The target is the type VI secretion system tube protein Hcp, from bacteria.

Target sequence: MAVNTYLKFAEPTITGESVDPEHIGEIHVLSWSHSFNQPAKATRSSAGGGTVEHANHGDFTFSKYLDAATDDLLKYCWNGKQIGKATLRCYRGDGEGAAILYLQIDLEDIIVSNISIGGGAGDLPTESISLAYGKVTYSYTAQTGLTGDADRRQPVSHDLIKGVVL

Starting binder sequence: SDDDEDEEEQKRLQKELRELLKEIKKYMPDYYVKLYAYLKKMMDSNGFSLFIFNLQMKYKIKQIRKILRKYKKKQQQ

All structures and binding effects described here come from computer prediction, not from laboratory measurement.

## Variant 1

Problem: The starting binder is the first template, the design to beat. Its Y38 hydrogen-bonds to the target's G16 backbone and lies against E17, I24 and G25, while its K60 meets target V19 and forms a salt bridge with E17. Binder D44 and G47 have no lasting contacts. What follows from Y to H at position 38, D to K at 44, G to K at 47 and K to I at 60?

Solution: Predicted affinity is about the same, so the template stays. H38 keeps target E17 and I24 but loses the hydrogen bond, I60 only grazes E17 and V19, K47 brushes D71, and K44 remains free. Neither lost polar contact seems essential, though the changes could offset one another.

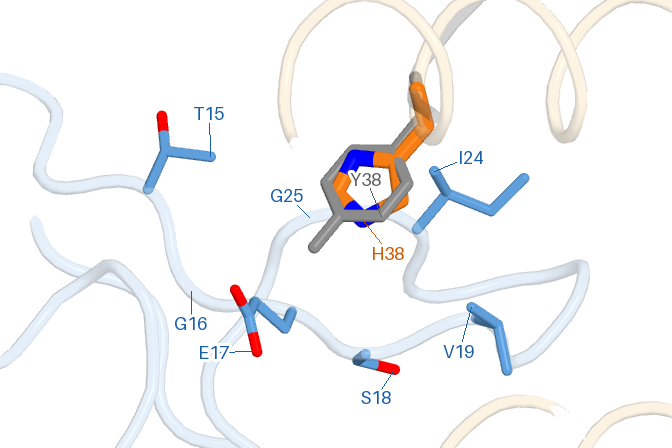
Y to H at binder position 38 near target G16, E17, I24 and G25, with the old side chain gray, the new one orange and target residues blue. In every panel, a dashed line is a polar contact in that particular model; some don't hold up in repeat predictions, and the text doesn't count them.

## Variant 2

Problem: Binder Y38, in helix 2, bonds to the target's G16 backbone. What does Y to F at position 38 do by itself?

Solution: The variant is predicted to bind more tightly and becomes the template. F38 gives up the bond but still rests against target E17, I24 and G25, and binder M42 now reaches E17. The hydroxyl's bond may not repay the cost of shedding water.

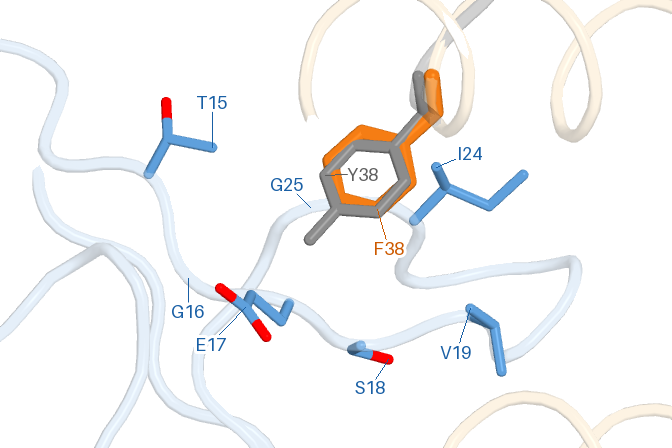
Y to F at binder position 38, beside target G16, E17, I24 and G25.

## Variant 3

Problem: Binder Y31 bonds to the target's V19 backbone and covers P21 and I24, and binder K34 also touches I24. In helix 3, Y59 bonds to target H28 and meets Y65, while K60 pairs with E17. How does the binder fare with Y to V at position 31, K to W at 34, Y to S at 59 and K to R at 60?

Solution: The modelled interface deteriorates sharply, and the template stands. No reliable binding arrangement emerges. Losing both tyrosines is a plausible cause, but no change is isolated.

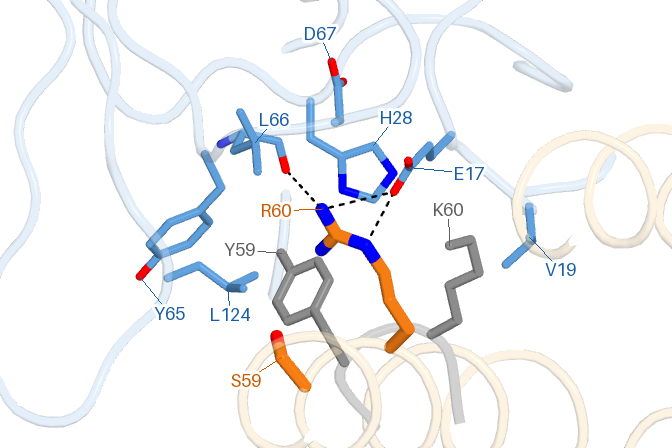
K to R at binder position 60 and Y to S at 59, with target E17, V19, H28 and Y65.

## Variant 4

Problem: Binder F48, in a loop, leans on target L66, D67 and A68. What is the effect of F to Y at position 48?

Solution: The change is predicted to be tolerated, without gain, and is not kept. Y48 stays against target L66 and bonds to the D67 backbone, while binder L55 picks up D123. The new bond probably just replaces one with water.

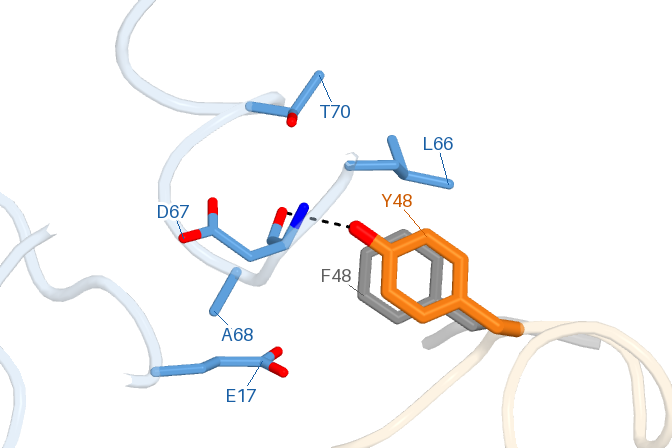
F to Y at binder position 48, near target L66, D67 and A68.

## Variant 5

Problem: Binder F38 lies against target E17, I24 and G25, K60 against E17 and V19, and I64 against V19. Binder E16 has no lasting contact. What comes of E to Q at position 16, F to Y at 38, K to Y at 60 and I to A at 64?

Solution: This variant is predicted to bind far more weakly and is dropped. Y38 regains its bond to target G16, Y60 touches E17 and V19 without a salt bridge, and A64 scarcely reaches V19. Binder M42 loses target E17, and binder Q56 loses a bond to the L66 backbone. Undoing the earlier gain at 38 and uncovering V19 may both contribute.

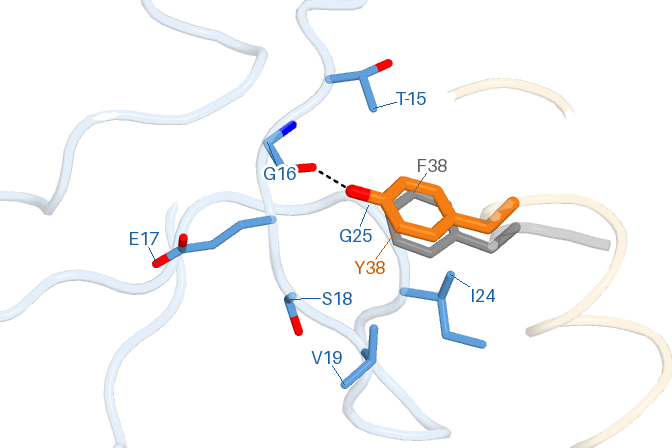
F to Y at binder position 38, with target G16, V19, I24 and G25.

## Variant 6

Problem: Binder Y31 holds target V19, P21 and I24, F48 meets L66 to A68, K60 pairs with E17, and Q63 grazes V19. What happens with Y to K at position 31, F to Y at 48, K to N at 60 and Q to V at 63?

Solution: The set is predicted to be severely damaging, so the template remains. The binder finds no trustworthy placement. Since Y48 alone is tolerated, suspicion falls on the other changes, particularly a charged lysine replacing the ring at 31.

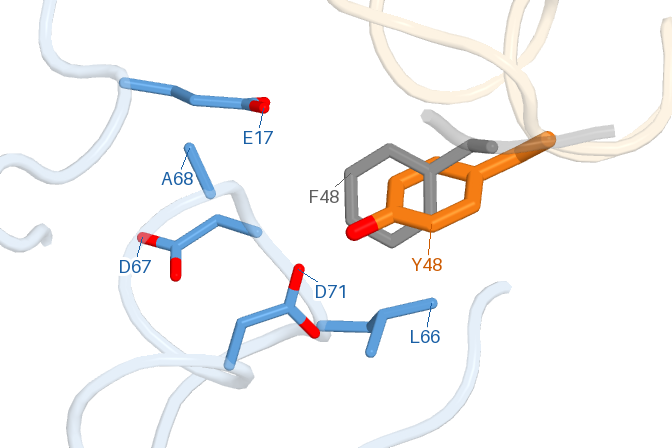
F to Y at binder position 48, beside target L66, D67, A68 and D71.

## Variant 7

Problem: Binder M42 touches target E17, K60 forms a salt bridge with it, and Q56 bonds to the target's L66 backbone and meets L124. Binder A37 has no lasting contact. What results from A to P at position 37, M to V at 42, Q to R at 56 and K to I at 60?

Solution: Together they are predicted to strengthen binding, and all four enter the template. R56 takes over the salt bridge to target E17 and keeps L124, V42 and I60 flank E17, and P37 stays clear of the target. Binder I52 gains target P125, while F48 loses D67. Pairing the glutamate from 56, with nonpolar neighbours around it, may suit the site, though no single change can be credited.

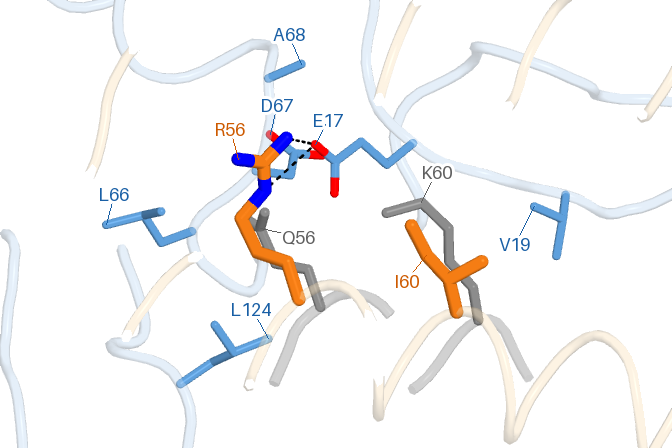
Q to R at binder position 56 and K to I at 60, with target E17, V19, L66 and L124.

## Variant 8

Problem: Binder F48 now rests only on target L66. What does F to Y at position 48 do in this setting?

Solution: Predicted affinity hardly moves, and F48 is retained. Y48 keeps target L66 and bonds to D71, while binder I52 loses P125. The ring seems to matter more than whichever partner the hydroxyl finds.

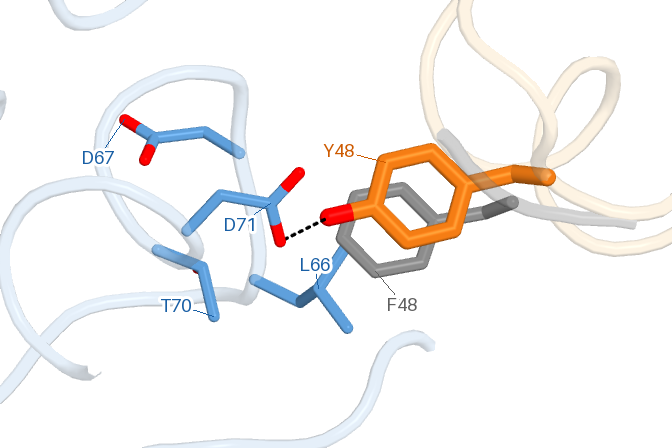
F to Y at binder position 48, with target L66, D67, T70 and D71.

## Variant 9

Problem: Binder I64 contacts target V19, K70 skims G97, and R18 and M43 have no regular partner. How do R to K at position 18, M to I at 43, I to L at 64 and K to E at 70 affect the complex?

Solution: The modelled interface is no better or worse, leaving the template in place. L64 still covers target V19, the other new side chains make no lasting contact, and binder K34 slips off I24. Leucine probably supplies much the same nonpolar surface as isoleucine.

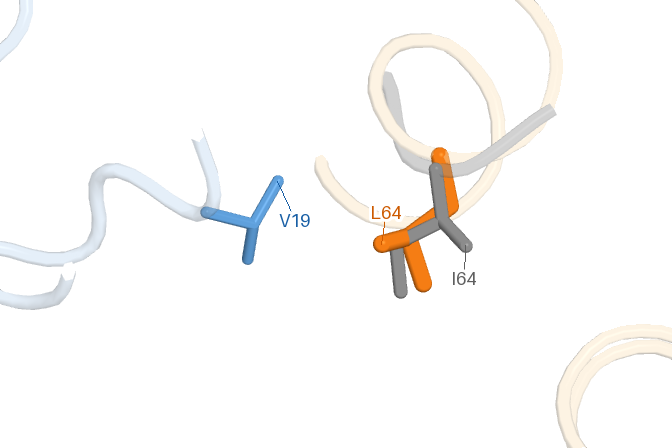
I to L at binder position 64, next to target V19.

## Variant 10

Problem: Binder I64 meets target V19, whereas D4, Y27 and Y32 have no steady hold on the target. What about D to E at position 4, Y to E at 27, Y to F at 32 and I to L at 64?

Solution: These changes are predicted to be tolerated but bring no advantage, and none is kept. L64 again meets target V19, and the rest stay out of contact, which likely explains the small effect.

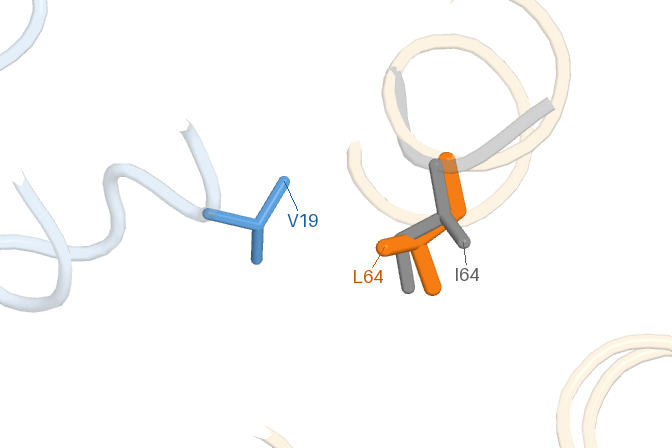
I to L at binder position 64, with target V19.

## Variant 11

Problem: Binder V42 sits against target E17. What does V to L at position 42 do?

Solution: The variant is predicted to bind about as tightly, and V42 stays. L42 keeps the contact with target E17, while binder I52 loses P125. This spot appears to accept either branched side chain.

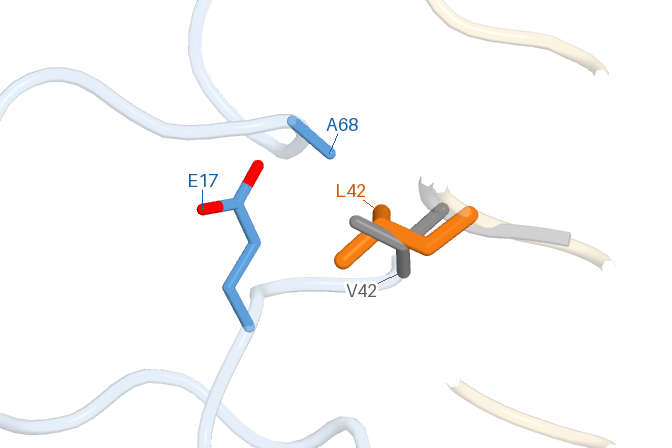
V to L at binder position 42, near target E17 and A68.

## Variant 12

Problem: Binder L35, in helix 2, touches target V19. How does L to F at position 35 turn out?

Solution: Predicted affinity is much lower, and the template keeps L35. F35 still touches target V19, so the contacts do not explain the drop. The rigid ring may be too bulky for the space.

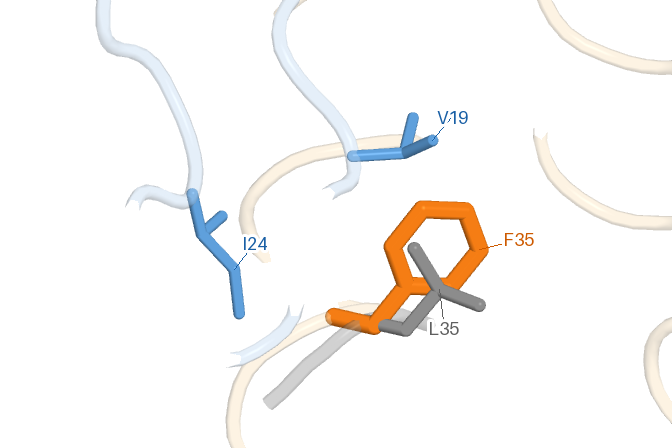
L to F at binder position 35, with target V19 and I24.

## Variant 13

Problem: Binder Y31 engages target V19, P21 and I24, F38 covers E17, I24 and G25, Y59 engages H28, Y65 and L124, and Q63 grazes V19 and H28. What follows from Y to I at position 31, F to S at 38, Y to L at 59 and Q to F at 63?

Solution: The combination is predicted to weaken binding greatly and is set aside. I31 keeps only target P21, S38 and L59 make just glancing contacts, and both tyrosine hydrogen bonds vanish. F63 settles against target V19 and H28, but apparently cannot make up for the lost rings.

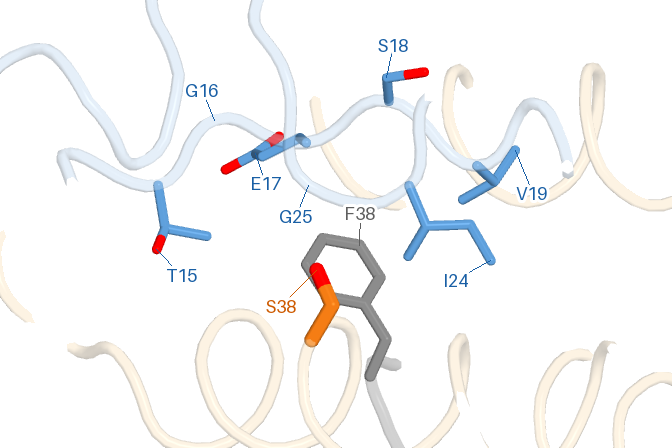
F to S at binder position 38, among target T15, G16, I24 and G25.

## Variant 14

Problem: Binder Q10, in helix 1, has no lasting target contact. Does Q to F at position 10 matter?

Solution: Predicted affinity is essentially unchanged, as is the template. F10 makes no contact either, presumably being too far from the target.

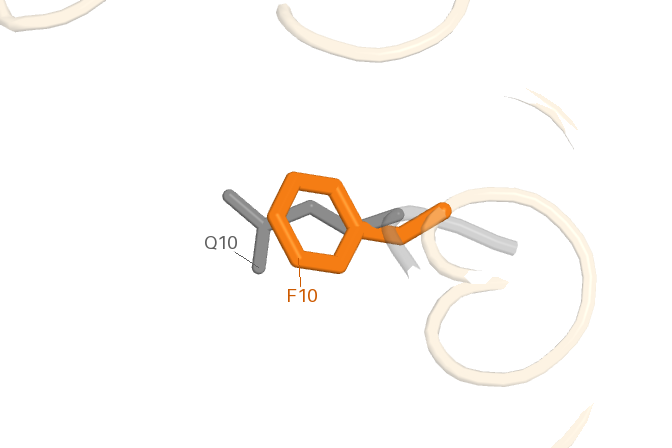
Q to F at binder position 10, with no target residue near enough to draw.

## Variant 15

Problem: Binder K34 touches target I24, R56 pairs with E17 and meets L124, I64 covers V19, and K70 skims G97. What comes of K to M at position 34, R to T at 56, I to K at 64 and K to R at 70?

Solution: The modelled interface deteriorates badly, and the variant is discarded. No dependable bound structure appears. Likely causes, not separable here, are leaving target E17 without its positive partner and placing a charge against nonpolar V19.

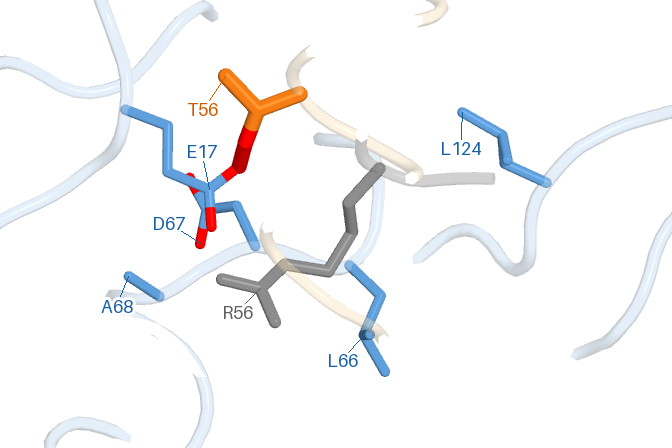
R to T at binder position 56, with target E17, L66 and L124.

## What the target wants

The best design overall is variant 7, predicted to bind more tightly than the start. It carries A to P at position 37, Y to F at 38, M to V at 42, Q to R at 56 and K to I at 60.

Final binder sequence: SDDDEDEEEQKRLQKELRELLKEIKKYMPDYYVKLYPFLKKVMDSNGFSLFIFNLRMKYIIKQIRKILRKYKKKQQQ

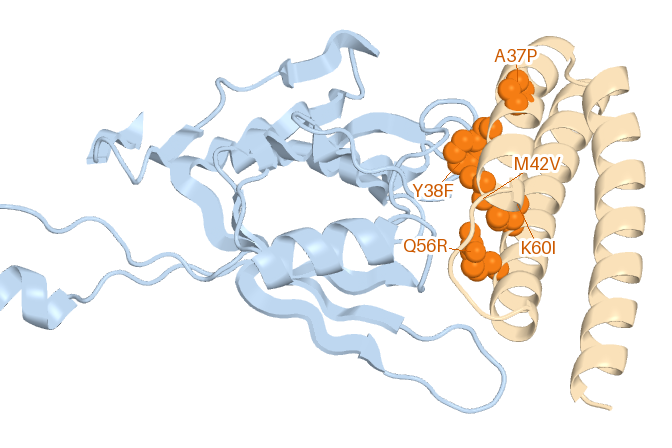
The whole final complex, with the target pale blue, the binder pale orange and the side chains that differ from the start as orange spheres.

The predictions favor a largely nonpolar grip by binder helices 2 and 3 on the target loop from G16 to G25. Target V19 is surrounded by binder L35, I64 and I67, with leucine also accepted at 64. Phenylalanine is preferred to tyrosine at binder position 38. Binder Y31 and Y59 combine ring contacts with hydrogen bonds to the target's V19 backbone and H28. Every variant replacing either is predicted to bind far more weakly, though always alongside other changes.

At target E17, the favored arrangement is a salt bridge from binder R56, flanked by I60 and by valine or leucine at 42. Binder position 48 takes phenylalanine or tyrosine against target L66, while binder I52, L55, R56 and Y59 cover target L124 and P125.

The predictions argue against phenylalanine at binder position 35 and, less directly, against a small or charged residue at 64, serine at 38 and threonine at 56. Extra hydrogen bonds from 48 and the tested changes in helix 1 bring no predicted gain.